# Shaping a minibinder against the USG-1 protein homolog

The target is the USG-1 protein homolog (usg) of Azotobacter vinelandii, possibly a single domain of it. The site considered here is a surface of helices and neighboring loops, with a small contribution from a strand.

Target sequence: MSPAIDIAIVGATGTVGAAIVEILEERDFPVGQLHLLASPASAGKSVSFKGRNLRVKSIEAFDFAQVRLVFFAAGQAVTRQYASQARAAGCMLVDLSGALPLQQAPRVVAEVNPQVLEKLEAPCQVTSPASQVVALALALAPLRPLVRWRHLGVTACLPVSSLGREGVAELARQTTELLNGRPPKPRFFDRQIAFNLLGRVGDSDTAGHTGLERRLVEESRQVLDAPELKISVTCLMAPVFFGDSLSLAVQASQAIDPSAVRAALERAPGLELIEPDDCPTVIGDAVGQDVAYVGRVRTGVDDACELDLWIASDNVRKGSALNAVQLAELLIKQGR

Starting minibinder, 97 residues: SEDQVMELFYRAMRIWFIALLLMRQGDKEGAIKKLEEAKKIFEEIKRLNPDDPEIKELVKKIDELIEEVKRGDPNALEKVEELLTELFRILYELEES

Predicted starting complex, target first:
Amino acid sequence: MSPAIDIAIVGATGTVGAAIVEILEERDFPVGQLHLLASPASAGKSVSFKGRNLRVKSIEAFDFAQVRLVFFAAGQAVTRQYASQARAAGCMLVDLSGALPLQQAPRVVAEVNPQVLEKLEAPCQVTSPASQVVALALALAPLRPLVRWRHLGVTACLPVSSLGREGVAELARQTTELLNGRPPKPRFFDRQIAFNLLGRVGDSDTAGHTGLERRLVEESRQVLDAPELKISVTCLMAPVFFGDSLSLAVQASQAIDPSAVRAALERAPGLELIEPDDCPTVIGDAVGQDVAYVGRVRTGVDDACELDLWIASDNVRKGSALNAVQLAELLIKQGR
Amino acid sequence: SEDQVMELFYRAMRIWFIALLLMRQGDKEGAIKKLEEAKKIFEEIKRLNPDDPEIKELVKKIDELIEEVKRGDPNALEKVEELLTELFRILYELEES
Repeated sequence: MSPAIDIAIVGATGTVGAAIVEILEERDFPVGQLHLLASPASAGKSVSFKGRNLRVKSIEAFDFAQVRLVFFAAGQAVTRQYASQARAAGCMLVDLSGALPLQQAPRVVAEVNPQVLEKLEAPCQVTSPASQVVALALALAPLRPLVRWRHLGVTACLPVSSLGREGVAELARQTTELLNGRPPKPRFFDRQIAFNLLGRVGDSDTAGHTGLERRLVEESRQVLDAPELKISVTCLMAPVFFGDSLSLAVQASQAIDPSAVRAALERAPGLELIEPDDCPTVIGDAVGQDVAYVGRVRTGVDDACELDLWIASDNVRKGSALNAVQLAELLIKQGR
Repeated sequence: SEDQVMELFYRAMRIWFIALLLMRQGDKEGAIKKLEEAKKIFEEIKRLNPDDPEIKELVKKIDELIEEVKRGDPNALEKVEELLTELFRILYELEES
């Protein structure tokens, strides 16, 4: 039984931060003092934890020497602003924003590359990667011994919750406007998202890639320990509230045995393989669950060296808050 | 504040989706637990908006619905789905105020 540790959650009033609080309670994480941190505008709110009401504090006044572990569940700017203070105070950091460099705070998926945590110098810094990387790594890591990969194609259908509460609000509002016979008035997106697909999430650079697409390439290479793997990513915004949906296409140098692939997926930790004649969905299967769901496992139409599959995963829970708590669990079990 | 109410509403909506999944899977006890969690959040929203008659009515409808689920009403799943549409409408009205 691990001794209790004092914890701060930065971004505690957001969807992911709230999920971290919930999961710490559900898993009976050895929490000592729990400090919930947010912007000054959010300070003073109450959050329930283990039957007690905890008051949210302003991060600006917080002394990180009070805690041993910090979850950064706010945006990248907040992590950049406060991570050095937390590290200087001796805290272990679990960042969910992706703001810290890959070399400084490696990306870890608990079921895929937990051994990376053993090599970290104290005080440890680790990143829970983008929720789409968590999902794809859970499905692809079990397949690494079976095939030599040449290329990975990813189409990621993102829910509006991936952009926070404003994305959720706008999908809800536009849907209501349209159902009431009113023209939608985009406020957060630059156009209609209800009943539509937006083939780009965020701004493109001069080569035409978004920051998120580049992040998925970099993080996937690190998590899969595949630095030379060629990866093509398209991230689109789907009119879906919660849950990542991914289409994956793996190009191998040799013919792929679908039976061996299915057997590996059935044994894979953190993953559930759906029946061959079905397809997982975010609303029907994945949201609220502790595993990612994989289905539609098949070889290419004309290419036995291609493997295609579909993933549904909870971007808030398994893809974010749960993986982050699992990383913290691994760190404390290692005596860190 | 309006930001605080909106954050609570989005959390409750997510929990509502989870309750629907559990009902479709036949996990009645799990679904009831999630509906009660959502109810607690909507009661906090009501406390923050004590004079809003639509939020009061929403909390009342949620109470009635949870009791229907507990009783095993054969139409309970459909009613939980229908209330989701009502949640979207109320969210729209909160944004406009």

All structures and effects on binding described here are computed, and none has been checked by experiment. Each trial mutates the working design, meaning the best binder so far. Target residues are always identified as the target's, and all others belong to the binder.

## The faces of helices 1 and 4

The starting design has no reliably modeled position on the target. Do M to L at position 13, L to F at position 20 and L to R at position 21, all in helix 1, make it a weaker binder?

Not weaker; stronger, in fact, by prediction, and all three mutations are kept. The placement remains uncertain, so contacts cannot explain the gain.

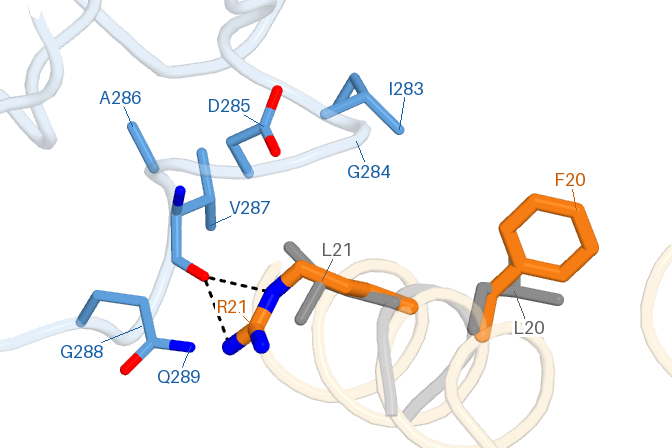
L to R at position 21 and L to F at position 20, with old side chains gray, new ones orange and target residues I283 to Q289 blue. Each close-up shows one of several predicted models, with close polar atoms joined by dashes; only those that persist from model to model count as bonds in the text.

Does a variant with R to K at position 21 in helix 1, plus R to E at position 89 and E to M at position 95 in helix 4, lose affinity?

Yes, a little predicted affinity is lost, and the working design stands. Lysine keeps arginine's charge with fewer hydrogen-bond donors, but neither design docks reliably enough to show whether that matters.

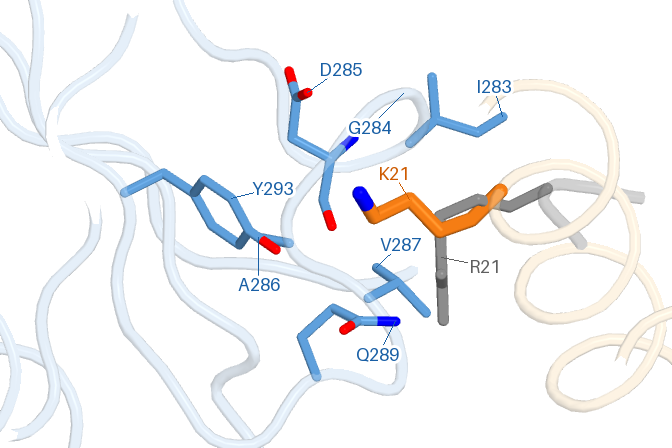
R to K at position 21, near target residues D285, V287 and Q289.

Do Y to M at position 10, L to F at position 13 and F to M at position 17 strengthen the binder's hold?

No, modeled binding gets weaker, and the mutations are dropped. Helix 1 may prefer its aromatic rings where they were, though there are no dependable contacts to confirm this.

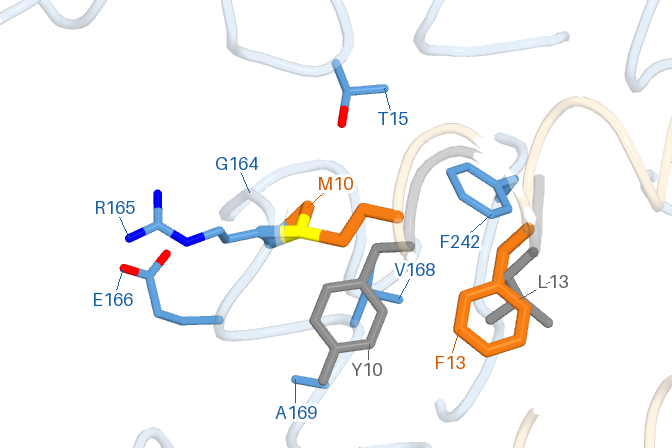
Y to M at position 10 and L to F at position 13, near target residues T15, R165, V168 and F242.

Is the binder weaker with L to F at position 83, R to E at position 89 and E to M at position 95, all in helix 4?

Yes, it is predicted to be weaker and is set aside. Its position on the target is still unresolved, leaving the cause unclear.

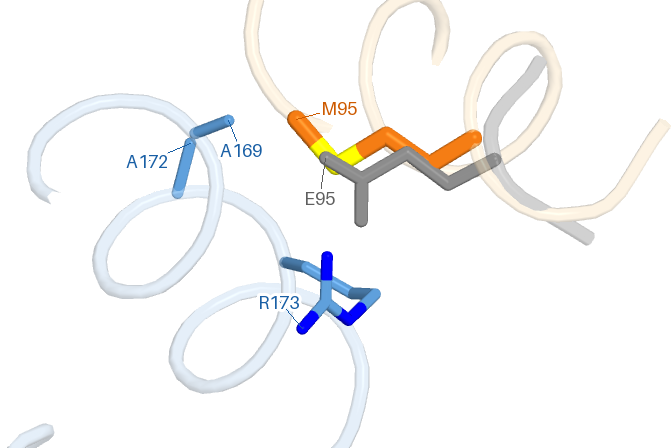
E to M at position 95, near target residues A169, A172 and R173.

Is affinity lost on combining M to L at position 6 in helix 1 with R to E at position 89, I to L at position 90, L to I at position 91 and E to M at position 95?

No, predicted affinity rises greatly, and all five mutations enter the working design. The binder now has a defined placement: L6 rests against the target's R165 and E166, and I91 grazes the target's A172. E89, L90 and M95 make no lasting contact. Because E89 and M95 also appear in two losing variants, the other mutations may matter more, but none is isolated.

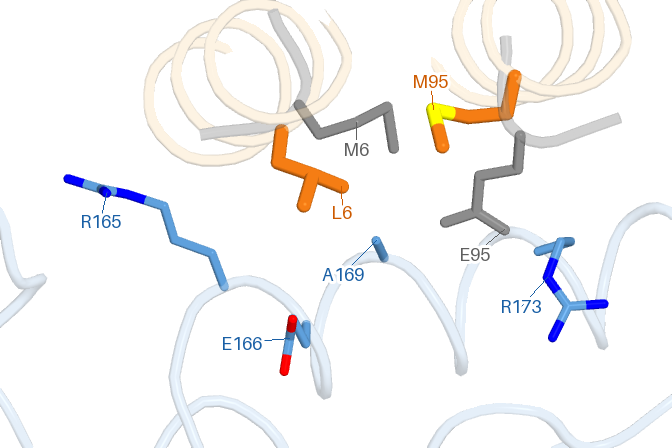
E to M at position 95 and M to L at position 6, near target residues R165, E166, A169 and R173.

## The start of helix 1

L6 lies against the target's R165 and E166, while loop residue D52 has no steady partner there. Do L to M at position 6 and D to N at position 52 tighten the hold?

No, computed binding stays roughly where it was, and neither is kept. M6 and M95 reach the target's A169, but F88 leaves the target's A172 and T175, perhaps an even trade.

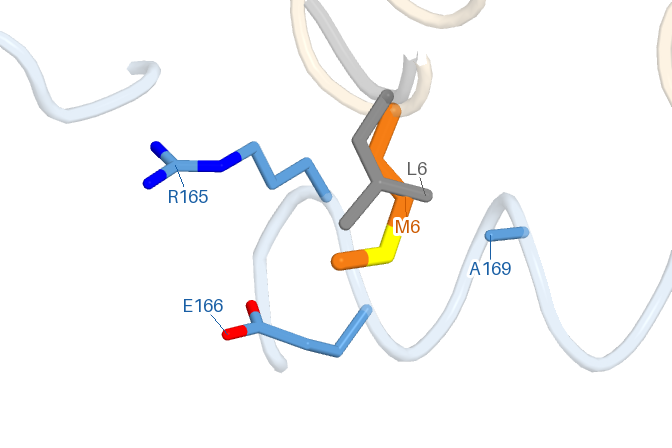
L to M at position 6, beside target residues R165, E166 and A169.

E7 leans on the target's R165. Does E to M at position 7 make a weaker binder?

No, the prediction is a stronger one, and M7 is carried forward. It touches the target's T15 as well as R165, while D3 gains salt bridges to the target's K45 and R165. A flexible, nonpolar side chain may fit better here while leaving the positive charges to D3.

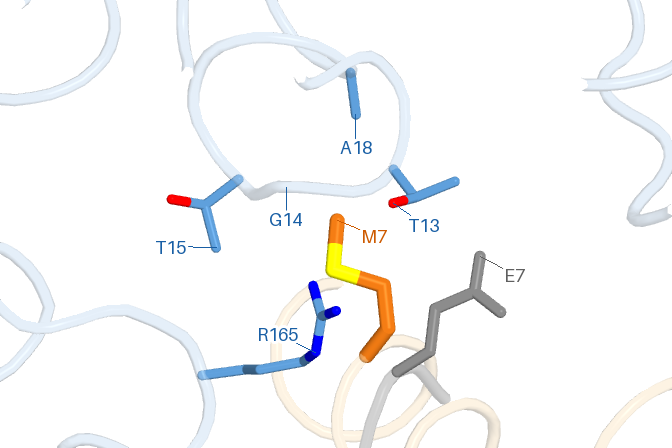
E to M at position 7, beside target residues T15 and R165.

Q4 only brushes the target's K45. Does Q to W at position 4 cost affinity?

No, predicted affinity is preserved, though without a gain Q4 stays. Tryptophan lies against the target's T13 and K45, and nearby hydrogen bonds appear, but D3 loses its salt bridge to that lysine. These changes plausibly cancel.

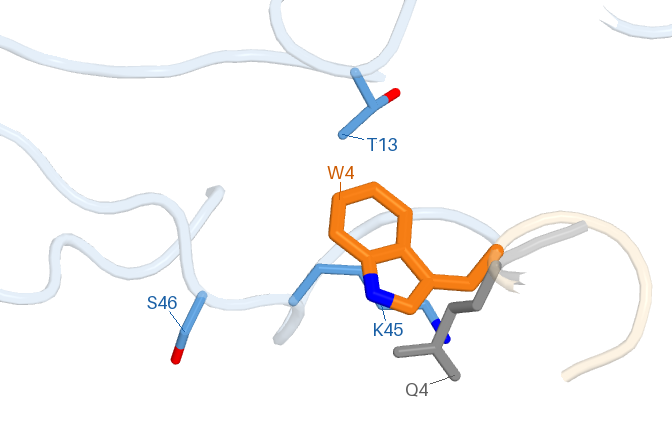
Q to W at position 4, beside target residues T13, K45 and S46.

L6 contacts the target's R165 and E166, and M7 the target's T15 and R165. Do L to M at position 6 and M to E at position 7 strengthen binding?

No, binding is predicted to weaken, so the pair is discarded. E7 forms a salt bridge with the target's K45, but D3 loses both of its own. Since M6 was part of a neutral variant earlier, competition between the two acidic residues seems the likelier cause.

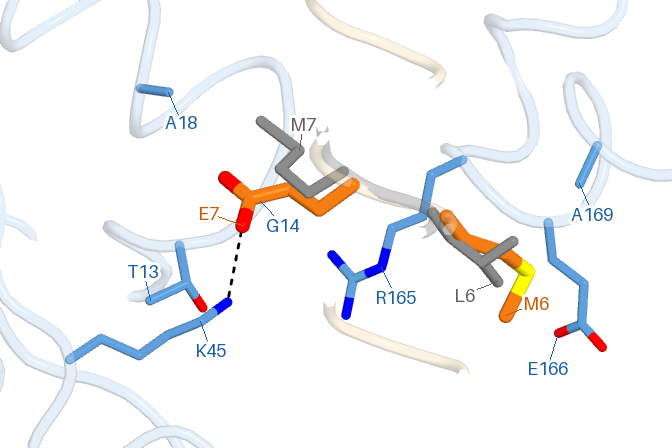
M to E at position 7 and L to M at position 6, near target residues K45, R165, E166 and A169.

## The interface edge and helix 4

R24, far along helix 1, makes no consistent target contact. Would R to M at position 24 make the binder weaker?

Not weaker, just equivalent in the model, and R24 remains. Methionine finds no partner either, which probably explains why removing the charge matters so little.

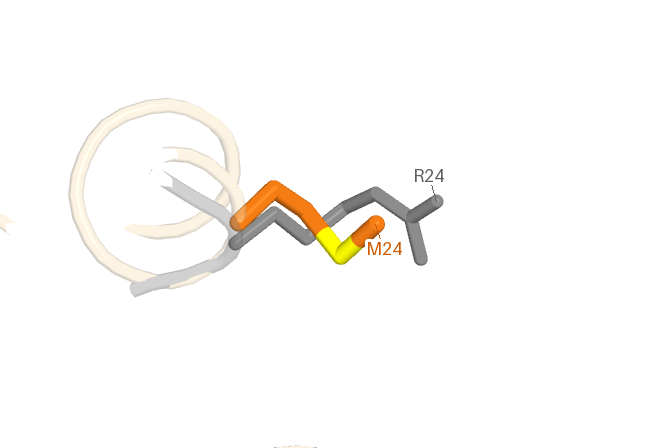
R to M at position 24, with no target residue close enough to draw.

I91 in helix 4 just reaches the target's A172. Does the variant with I to F at position 91 lose affinity?

No, computed affinity holds level, and the working design is unchanged. The larger ring covers the target's A169 and A172, but F9 loses the target's A169 and F88 the target's T175. Packing seems to be merely redistributed.

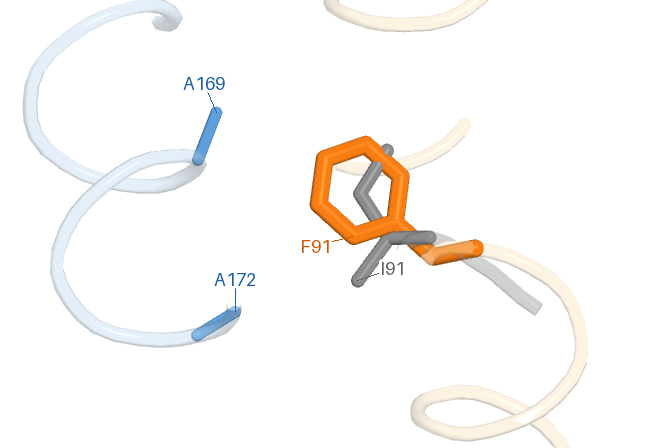
I to F at position 91, beside target residues A169 and A172.

D52 and T85 have no stable target contacts, and I91 has only its light touch on the target's A172. Do D to N at position 52, T to W at position 85 and I to F at position 91 strengthen the hold?

Yes, they strengthen predicted binding, and all are adopted. W85 lays its broad ring against the target's T176 and L179, while F91 meets the target's A169. The added nonpolar contact may help in this setting, but W85 is not tested alone, so the credit belongs to the combination.

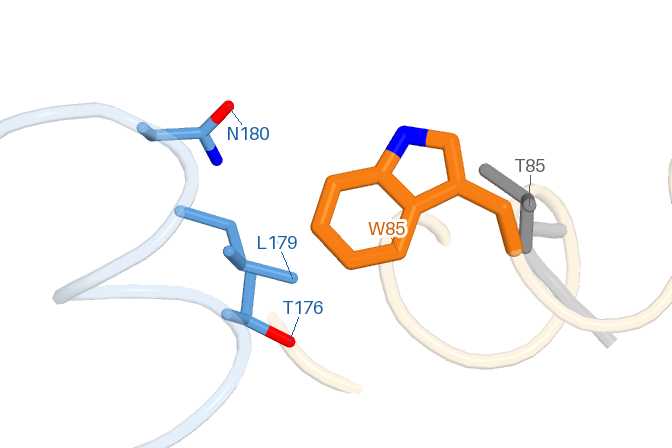
T to W at position 85, beside target residues T176, L179 and N180.

## Around the target's R165 and R173

L6 now touches only the target's R165, and M7 the target's T15 and R165. Do L to M at position 6 and M to E at position 7 make this working design weaker?

Not weaker this time, just equivalent by prediction, and the pair is not kept. D3 again loses its salt bridges, while M6 reaches the target's E166 and A169 and R14 the target's V316. Similar shifts accompanied the earlier loss, so the contacts do not fully explain the difference.

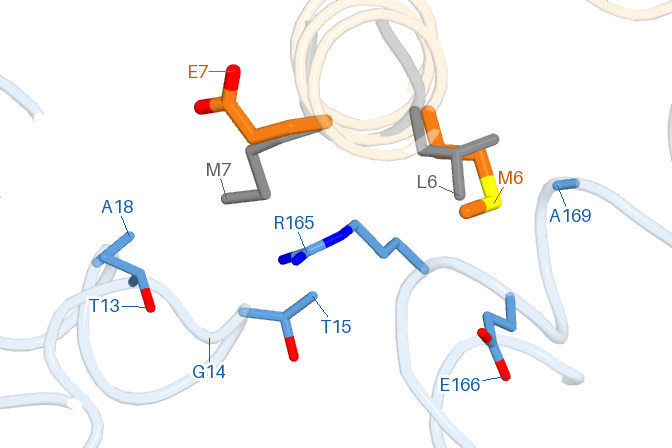
L to M at position 6 and M to E at position 7, near target residues T15, R165, E166 and A169.

M7 sits against the target's T15 and R165, and M95 skims the target's R173. Is affinity lost with M to E at position 7 and M to E at position 95?

No, expected affinity is preserved, and both methionines stay. E95 forms a salt bridge with the target's R173, possibly offsetting the one D3 loses with the target's R165. The advantage of M7 appears to depend on the surrounding sequence.

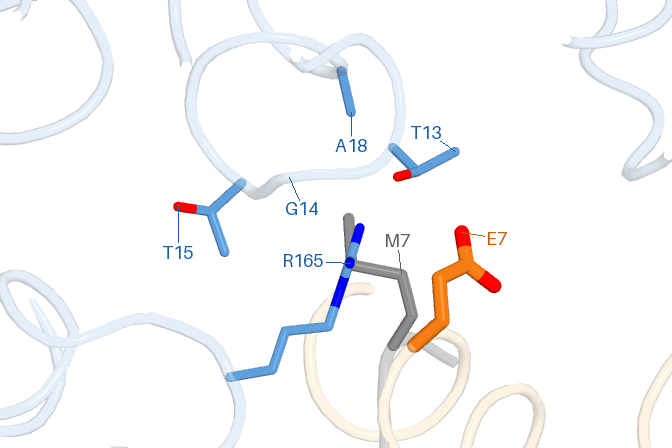
M to E at position 7, near target residues T13, T15 and R165.

## In and around the contact helices

Neither A12 in helix 1 nor loop residue N49 steadily touches the target. Do A to F at position 12 and N to D at position 49 strengthen binding?

Yes, slightly, according to the prediction, and both are kept. Neither new residue engages the target, although L6 regains the target's E166. Any benefit is probably indirect, perhaps through how helix 1 sits within the binder.

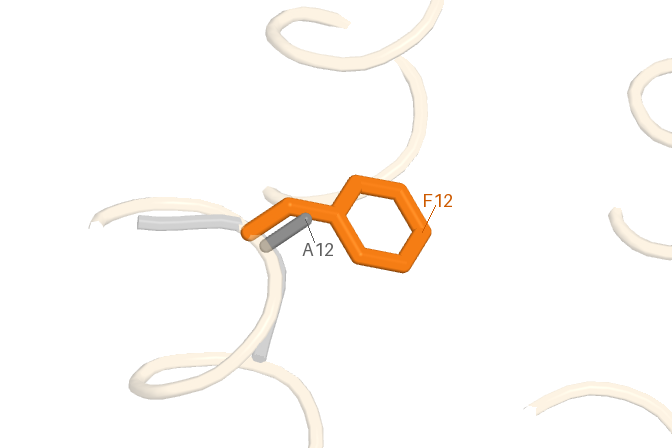
A to F at position 12, with no target residue near enough to show.

V5 in helix 1 and loop residue D51 also lack regular target contacts. Is the binder weaker with V to L at position 5 and D to S at position 51?

Not weaker, just about equal in predicted strength, so neither is retained. Both stay off the interface, and L6 slips away from the target's E166 at little apparent cost.

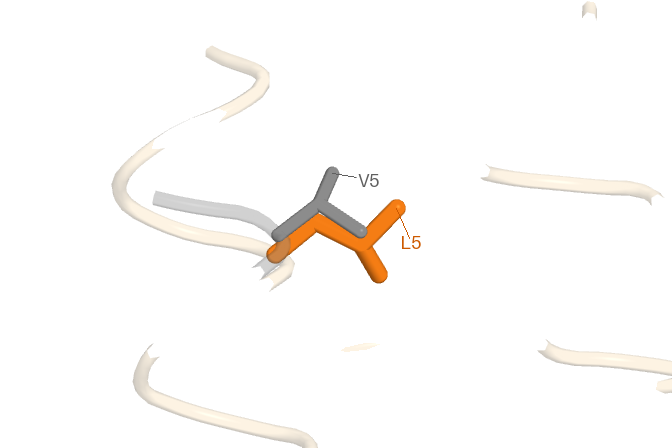
V to L at position 5, with no target residue within drawing range.

V5 is off the interface, L6 meets the target's R165 and E166, and W85 covers the target's T176 and L179. Does a variant with V to L at position 5, L to M at position 6 and W to T at position 85 lose affinity?

No, it gains predicted affinity and becomes the working design. M6 extends to the target's A169, L5 and T85 make no persistent contact, and Y92 gains a hydrogen bond to the target's R182. L5 and M6 brought no gain in earlier combinations, and W85 belonged to an improvement, so the mutations may act together to adjust how the helices sit.

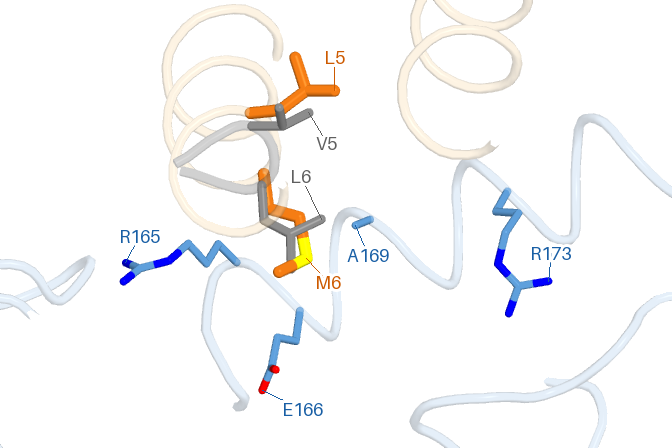
L to M at position 6 and V to L at position 5, near target residues R165, E166, A169 and R173.

## The whole interface

This last working design is the best overall, with a confidently modeled interface and far better predicted binding than the start.

Its sequence: SEDQLMMLFYRFLRIWFIAFRLMRQGDKEGAIKKLEEAKKIFEEIKRLDPDNPEIKELVKKIDELIEEVKRGDPNALEKVEELLTELFELFYELMES

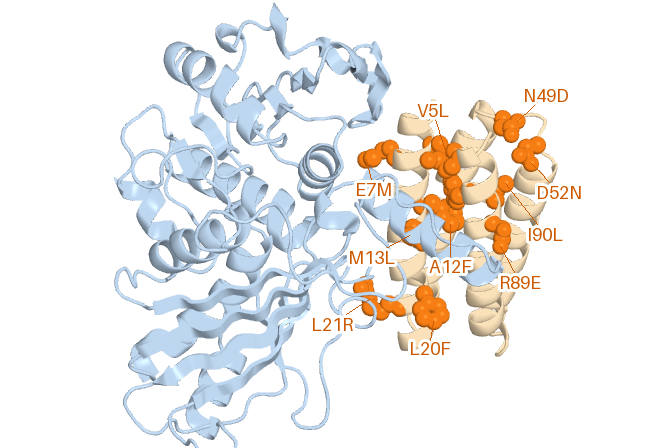
The final complex, with the target pale blue, the binder pale orange and side chains that differ from the start as orange spheres.

What does this target want from a binder?

The predictions favor a nonpolar and aromatic stripe along helix 1. Y10, L13 and F17 gather around the target's F241 and F242, F9 meets the target's V168 and A172, and I18 meets the target's V287 and G288. Beside the target's R165, leucine or methionine serves at position 6, and methionine at position 7 matches or beats glutamate.

Polar partners border this stripe in the favored model. D3 pairs with the target's K45 and R165, R14 pairs with the target's D314, and R21 hydrogen-bonds to the backbone of the target's D285 and V287. On helix 4, F88 contacts the target's A172 and F241, and Y92 lies along the target's R173, T176 and E177 while bonding to its R182. E89 and E96 engage the target's N180 and R187, respectively. Most of these roles rest on modeled contacts rather than isolated mutations.

The predictions argue against rearranging the rings at positions 10, 13 and 17 together and, in some settings, against an acid at position 7 that competes with D3. They show no reward for extra bulk alone at position 4 or 91, where new contacts come at the expense of existing ones.